# Mutating a nanobody against a Streptomyces acyl carrier protein

Target, a Streptomyces acyl carrier protein: MSGKDLTVGDVVEVIVELLATERDISAEAMMAELSTGGDMLPIDSLLLQEILVRVEERFDVQLPDTIETARSMASVRTFAEAIVDACRKEQQ

Starting nanobody, numbered sequentially: QVQLQESGGGSVQAGGSLRLSCVASGSTSGIAIMDWYRQAPGKQRELVAGIRKGGRALYGDFVKGRFTISRDNAKNTVYLQMDSLKPEDTAVYYCAAVEKGSGGSRRTYWGHGTQVTVSS

Modelled complex:
């Protein structure tokens, strides 16, 4: 899958997988917690970078070294959107 | 188990430069990433830059190429070179380190902070 085809849904899946692994629960349980847990995404800079690396590896893309950190940590959807936007700019 | 000590803060005029340093000591082998955060009065703490053990760095978008994070493994030291400083960069800058345990647990250590003041 090229970066041109990368979708917000693809990235959300990666984020949820990593969060689920950190908490030793299923991806389905993690998604349920995020749906009921409010707006804040509980990530630190290490998890932020691990997600970016996983996206690069899974989708064979290269992401820039700059990201909108405040909005990226607000929610899973906002983070996924920021990643997809960054990926499309890098390909331009 | 990890102690972090920042240095290099101070006062400069807009357009000036500063270099912050953070020395890590103690049981440092489990540290996966080291960061610089900043917090201005009345604002939330925000990530400025982080550098992983392997040397890859990530920056907040407000940095816009003005700051560079780097590390010296021989000295257990991480640096933040800050160029083209603006009054908006005035804040206390904190070094942080995230330790990752074998079970996937994480622990964050914080330094005491160093004041950076940029006058117009």
């Amino acid at each position: 899958m090229s970066g041109k085809d990368l979708t917000v849904g693809d990235v959300v899946e990666v984020i949820v997988e990593l969060l689920a692994t950190e908490r030793d629960i299923s991806a389905e349980a993690m998604m349920a917690e995020l749906s009921t847990g409010g707006d804040m995404l509980p990530i630190d800079s290490l998890l932020l970078q691990e997600i970016l690396v996983r996206v690069e590896e899974r989708f064979d893309v290269q992401l820039p070294d700059t990201i909108e950190t405040a909005r990226s940590m607000a929610s899973v959807r906002t983070f996924a959107e920021a990643i997809v936007d960054a990926c499309r700019k890098e390909q331009q | 188990q990890v102690q972090l000590q920042e240095s290099g803060g101070g006062s400069v005029q807009a357009g000036g430069s500063l270099r912050l340093s953070c020395v890590a000591s103690g049981s440092t082998s489990g540290i996966a990433i080291m960061d610089w955060y900043r917090q201005a009065p009345g604002k939330q703490r925000e990530l400025v830059a982080g550098i992983r053990k392997g040397g890859r760095a990530l920056y907040g978008d407000f940095v816009k190429g003005r700051f560079t994070i780097s590390r010296d493994n021989a000295k257990n030291t991480v640096y933040l070179q800050m160029d083209s400083l603006k009054p908006e960069d005035t804040a206390v800058y904190y070094c942080a380190a995230v330790e990752k345990g074998s079970g996937g647990s994480r622990r964050t250590y914080w330094g005491h902070g160093t004041q950076v003041t940029v006058s117009s």

Structures and binding changes were computed, not measured, and reflect how a prediction model judged each variant's interface.

## 1. D35N and G50N

The starting nanobody was the first reference. Its Asp35 (CDR1) hydrogen-bonded to target Ser45, and its Gly50 backbone (CDR2) to target Gln49. Predicted binding was much weaker with these mutations. No reliable pose emerged, perhaps because of the lost charge or crowding at position 50.

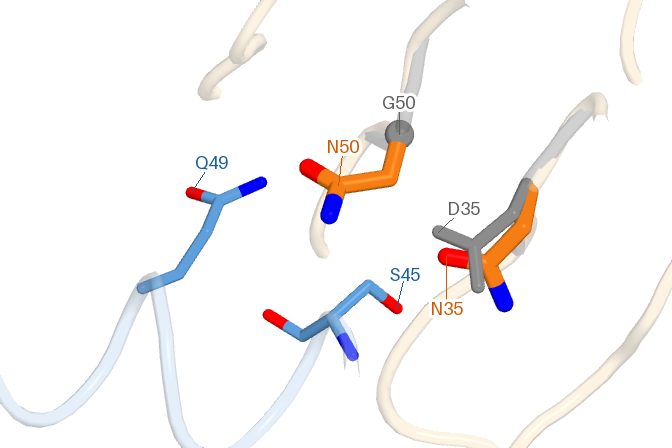
D35N and G50N on the reference pose near target Ser45 and Gln49, with old side chains gray, new ones orange and target residues blue. These views use one predicted model apiece and draw its polar contacts as dashes; the description keeps to bonds found in a majority of the models.

## 2. A57I, V98K and K100R

Ala57 (CDR2) grazed target Gln49 and Asp65. In CDR3, Val98 and Lys100 lay against target Leu46, and Lys100 formed a salt bridge with target Glu50. Predicted binding weakened sharply. The variant could not be placed confidently, leaving no contacts to explain why.

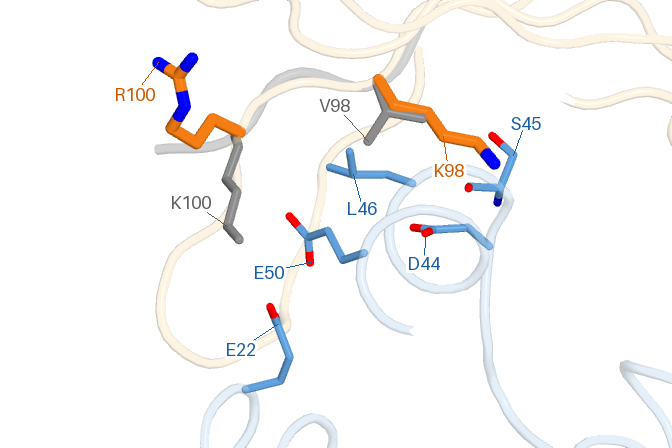
K100R and V98K on the reference pose, near target Glu22, Asp44, Leu46 and Glu50.

## 3. I33Y and R106V

Ile33 (CDR1) touched target Ser45, Leu46 and Gln49, while Arg106 (CDR3) made salt bridges with target Glu22 and Asp44. The pair gave far weaker predicted binding. With no dependable pose, tyrosine's bulk and the missing charge were both plausible causes.

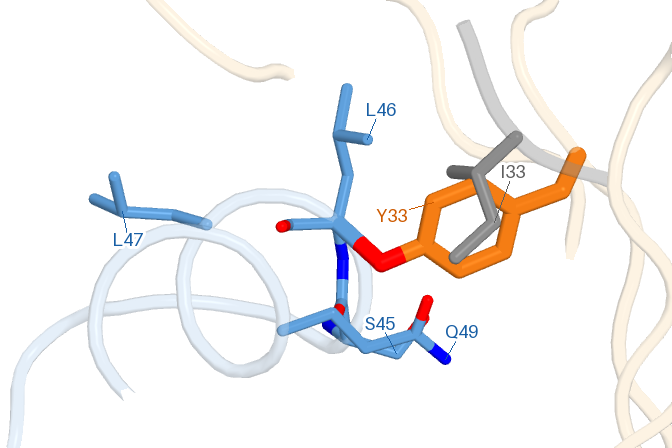
I33Y beside target Ser45, Leu46 and Gln49.

## 4. I33V, R52A and V98K

Ile33 rested on target Ser45, Leu46 and Gln49, Arg52 (CDR2) on Gln49, and Val98 on Leu46. Predicted binding was stronger, and this variant became the reference. The new residues kept these contacts except the one to Ser45, and binder Arg56 gained hydrogen bonds to target Gln49, Leu63 and Pro64. Smaller side chains may have let CDR2 settle closer.

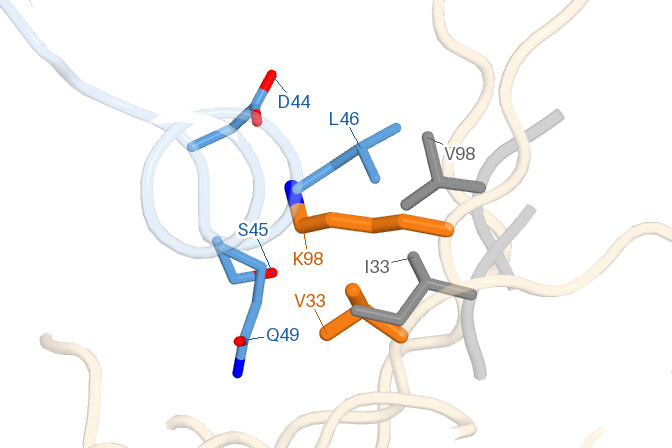
I33V and V98K near target Asp44, Ser45, Leu46 and Gln49.

## 5. A57I and G103S

Ala57 now made backbone hydrogen bonds with target Asp65 and Ile67, whereas Gly103 (CDR3) had no lasting contact. Predicted binding strengthened, so both mutations were carried forward. Ile57 kept the bonds and added packing against target Thr66, while Ser103 made no stable contact. Isoleucine, which suits an extended backbone, was the likelier contributor.

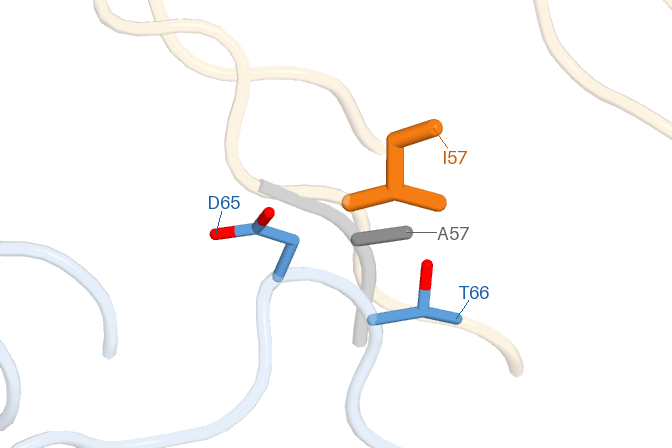
A57I beside target Asp65 and Thr66.

## 6. R56K, K98T and K100N

Arg56 (CDR2) touched target Gln49, Leu52 and Asp65 and paired with Glu56. Lys98 hydrogen-bonded to target Ser45, and Lys100 paired with target Glu50. The variant was predicted to bind much more weakly. Lys56 still reached Glu56, but Thr98 and Asn100 merely touched target Leu46, suggesting that CDR3's lost polar contacts mattered.

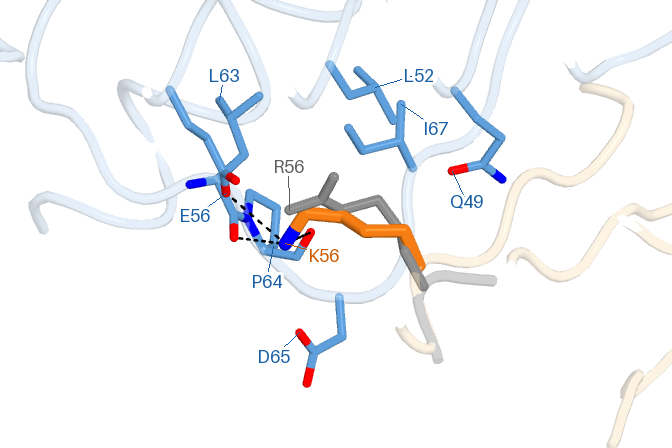
R56K near target Gln49, Leu52, Glu56 and Asp65.

## 7. R56D and Y59F

Arg56 formed a salt bridge with target Glu56. Tyr59 (CDR2) touched target Thr66 and made backbone bonds with Ile67 and Thr69. Predicted binding became far weaker. No trustworthy pose resulted, possibly because aspartate was repelled by target Glu56 and Asp65.

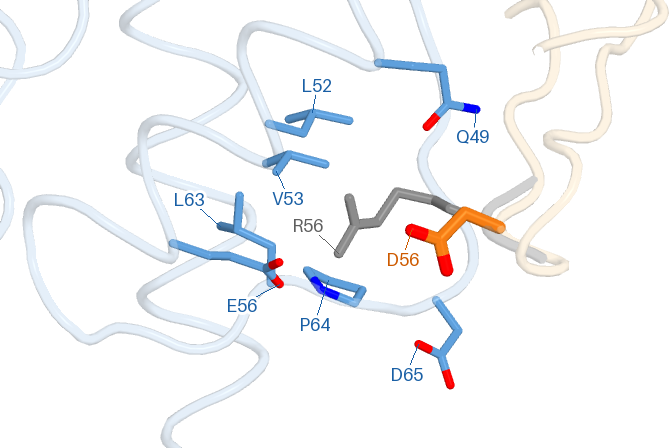
R56D on the reference pose, near target Glu56 and Asp65.

## 8. Y59F and R106Y

Tyr59 ran along target Thr66, Ile67 and Thr69, and Arg106 now paired with target Glu22 and Glu50. These mutations weakened predicted binding. Phe59 retained only the Ile67 bond. Tyr106 packed broadly and hydrogen-bonded to Glu50, but this apparently did not offset the lost salt bridges and backbone bonds.

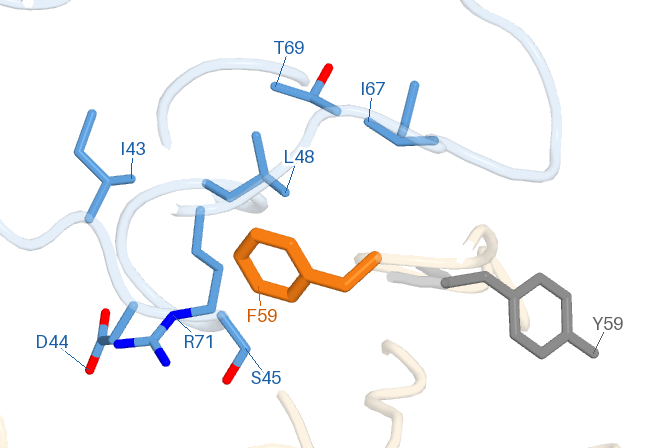
Y59F near target Ser45, Ile67 and Thr69.

## 9. I57V, K98A and E99I

Ile57 leaned on target Thr66, Lys98 hydrogen-bonded to target Ser45, and Glu99 (CDR3) brushed target Leu46. Predicted binding came out weaker. Val57 kept its backbone bonds but lost Thr66, Ala98 lost Ser45, and Ile99 found no steady partner. The shorter side chains at 57 and 98 probably lacked reach.

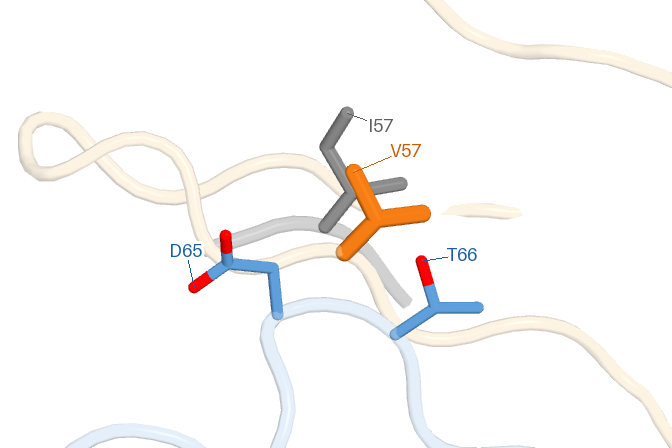
I57V beside target Asp65 and Thr66.

## 10. I57N and E99Y

Ile57 combined backbone bonds with packing on target Thr66, while Glu99 scarcely met target Leu46. The result was weaker predicted binding. Asn57 preserved the bonds without the packing, and Tyr99 stayed peripheral, again suggesting that the Thr66 contact was useful.

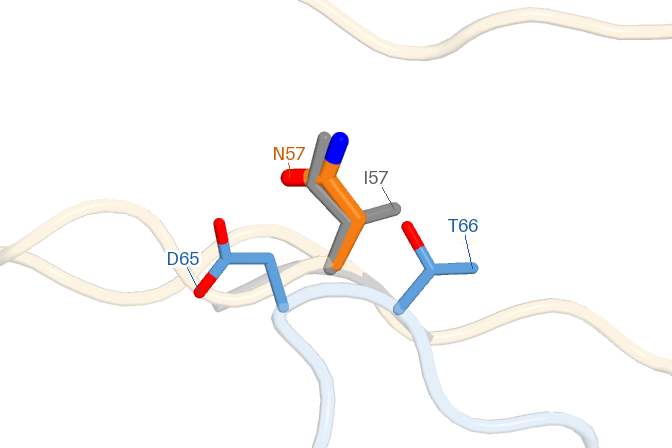
I57N beside target Asp65 and Thr66.

## 11. G55H, I57H and R106K

Gly55 (CDR2) skimmed target Asp65, Ile57 touched Thr66, and Arg106 bridged target Glu22 and Glu50. Predicted binding was much weaker than for the reference. His55 added nothing, His57 lost Thr66, and Lys106 paired only with Glu22. Arginine's broad guanidinium group may span two carboxylates better than lysine's amine.

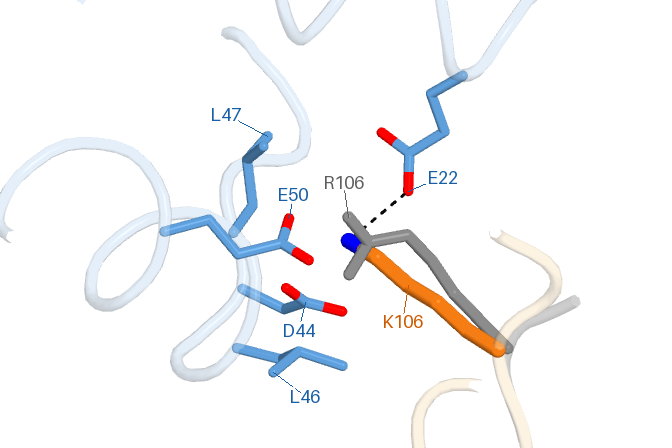
R106K near target Glu22, Asp44 and Glu50.

## 12. Y59F and R106D

Tyr59 held target Ile67 and Thr69 through its backbone, and Arg106 paired with target Glu22 and Glu50. Together the mutations made predicted binding weaker. Phe59 lost its backbone bonds and instead touched target Asp44, Ser45, Leu48 and Thr69. Asp106 sat near Glu22, probably turning attraction into repulsion.

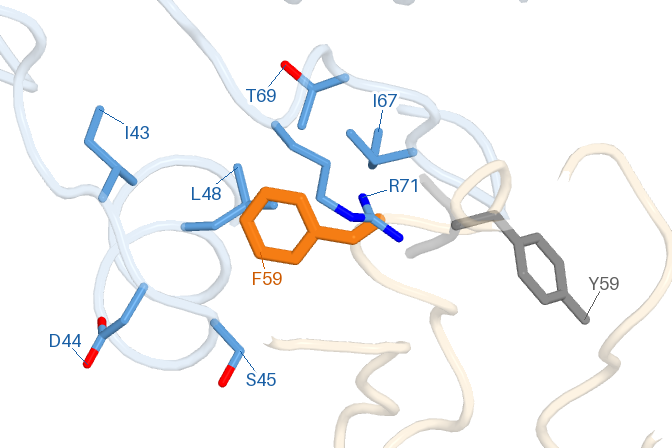
Y59F near target Asp44, Ser45, Leu48 and Thr69.

## 13. L58Y and Y59P

Leu58 (CDR2) nestled against target Ser45, Leu48, Gln49 and Ile67, next to Tyr59's backbone bonds. Much weaker binding was predicted. The pose shifted, both new residues reached target Met73, and those bonds vanished. Proline has no amide hydrogen to donate, and the larger Tyr58 may also have displaced the loop.

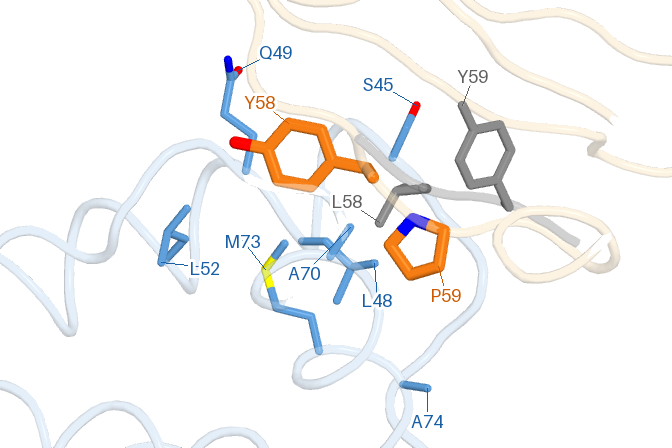
L58Y and Y59P near target Leu48 and Met73, with the old binder laid onto the new pose.

## 14. Y59L and K100R

Tyr59 contacted target Thr66, Ile67 and Thr69, and Lys100 paired with target Glu50. Stronger predicted binding made this variant the reference. Leu59 preserved tyrosine's contacts, so the ring appeared dispensable. Arg100 bridged both Glu22 and Glu50 and touched target Leu46, a likely source of the gain. The reference now held all three mutations from step 2, suggesting that their effect depended on the surrounding sequence.

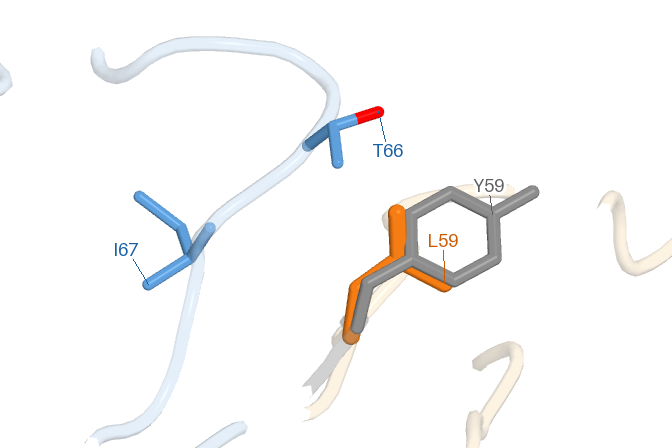
Y59L beside target Thr66 and Ile67.

## 15. A52L and R100P

Ala52 touched target Gln49, and Arg100 paired with target Glu22 and Glu50. Predicted binding weakened greatly. Pro100 lost both salt bridges. Leu52 still met Gln49, but binder Val33 and Arg56 lost their contacts with it, hinting at crowding.

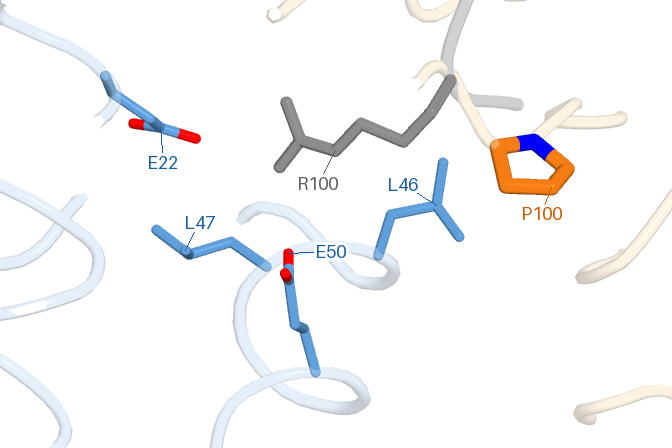
R100P near target Glu22, Leu46 and Glu50.

## 16. I57A, R100F and R106P

Ile57 lay along target Asp65 to Ile67, while Arg100 and Arg106 between them engaged target Glu22, Asp44 and Glu50. This combination had far weaker predicted binding. The nanobody adopted another pose, with Ala57 disengaged, Phe100 on target Glu57, and Pro106 on target Glu17 and Leu18. Removing both arginines probably released CDR3 from its acidic patch.

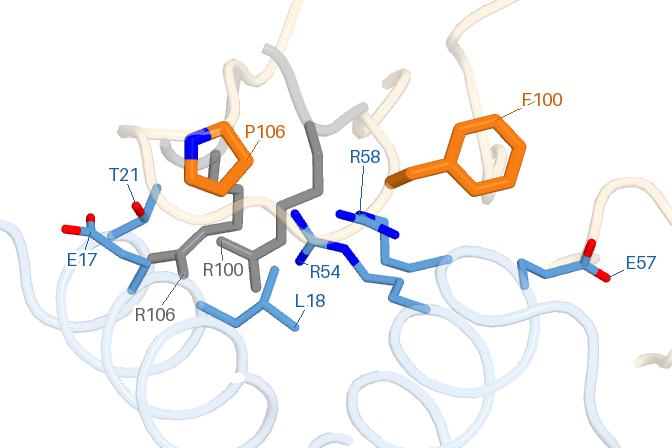
R106P and R100F near target Glu17, Leu18 and Glu57, with the old binder laid onto the new pose.

## 17. R56Q and L58V

Arg56 paired with target Glu56, and Leu58 rested on target Ser45, Leu48, Gln49 and Ile67. Predicted binding turned out much weaker. No pose was convincing, plausibly because CDR2 lost both charge and hydrophobic reach.

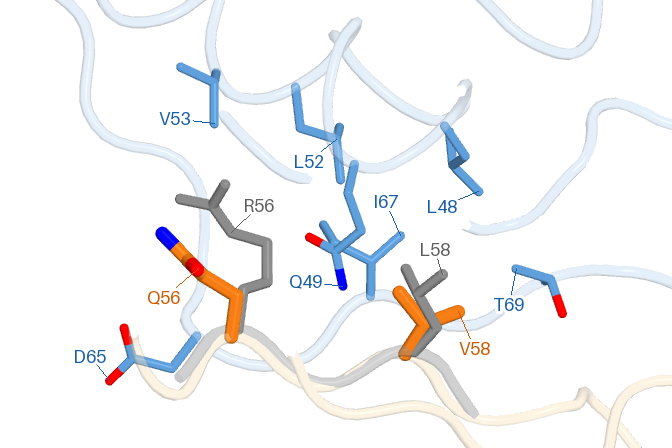
R56Q and L58V on the reference pose, near target Leu48, Gln49, Leu52 and Ile67.

## 18. A32Q, D35P and K98E

Ala32 (CDR1) grazed target Leu46. Asp35 and Lys98 hydrogen-bonded to target Ser45, and Lys98 now also paired with target Asp44. The three mutations left predicted binding far weaker. Gln32 gained packing on Leu46, but Pro35 lost its hydrogen bond and Glu98 put negative charge beside Asp44, both probably costly.

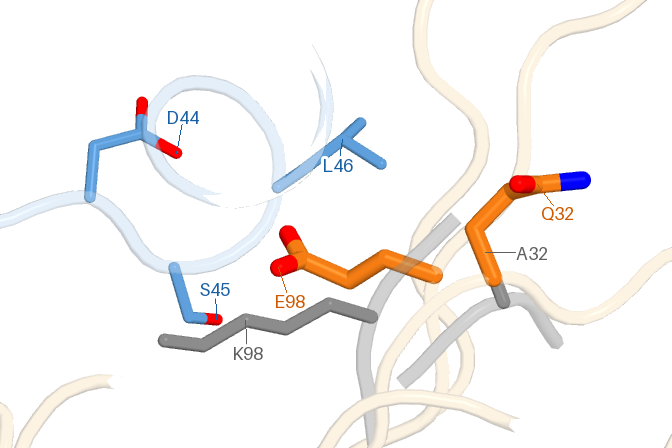
K98E and A32Q near target Asp44, Ser45 and Leu46.

## What this target wants from a binder

The best design came from step 14 and carried I33V, R52A, A57I, Y59L, V98K, K100R and G103S. It had a confidently modelled interface and much stronger predicted binding than the start.

Final nanobody: QVQLQESGGGSVQAGGSLRLSCVASGSTSGIAVMDWYRQAPGKQRELVAGIAKGGRILLGDFVKGRFTISRDNAKNTVYLQMDSLKPEDTAVYYCAAKERGSSGSRRTYWGHGTQVTVSS

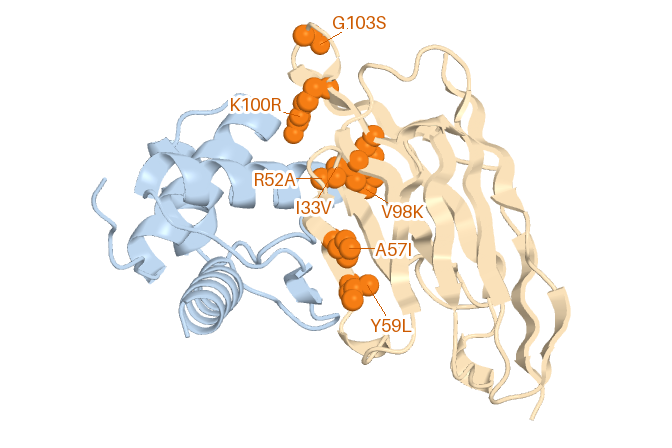
The final complex, with the target pale blue, the binder pale orange and mutated side chains as orange spheres.

Because mutations always came in groups, each position's preference was an inference. The predictions favored positive charge against the target's acidic residues: binder Lys98, Arg100 and Arg106 around target Glu22, Asp44 and Glu50, and binder Arg56 opposite target Glu56.

They also favored a CDR2 backbone paired with target Asp65, Ile67 and Thr69. Aliphatic side chains suited this stretch, with binder Ile57 and Leu59 on target Thr66 and binder Leu58 against target Leu48 and Ile67. Compact Val33 and Ala52 fitted beside target Gln49, while binder Asp35 held target Ser45.

The predictions argued against neutral or acidic residues at binder positions 56, 98, 100 and 106, bulky ones at 33 and 52, and proline at the interface.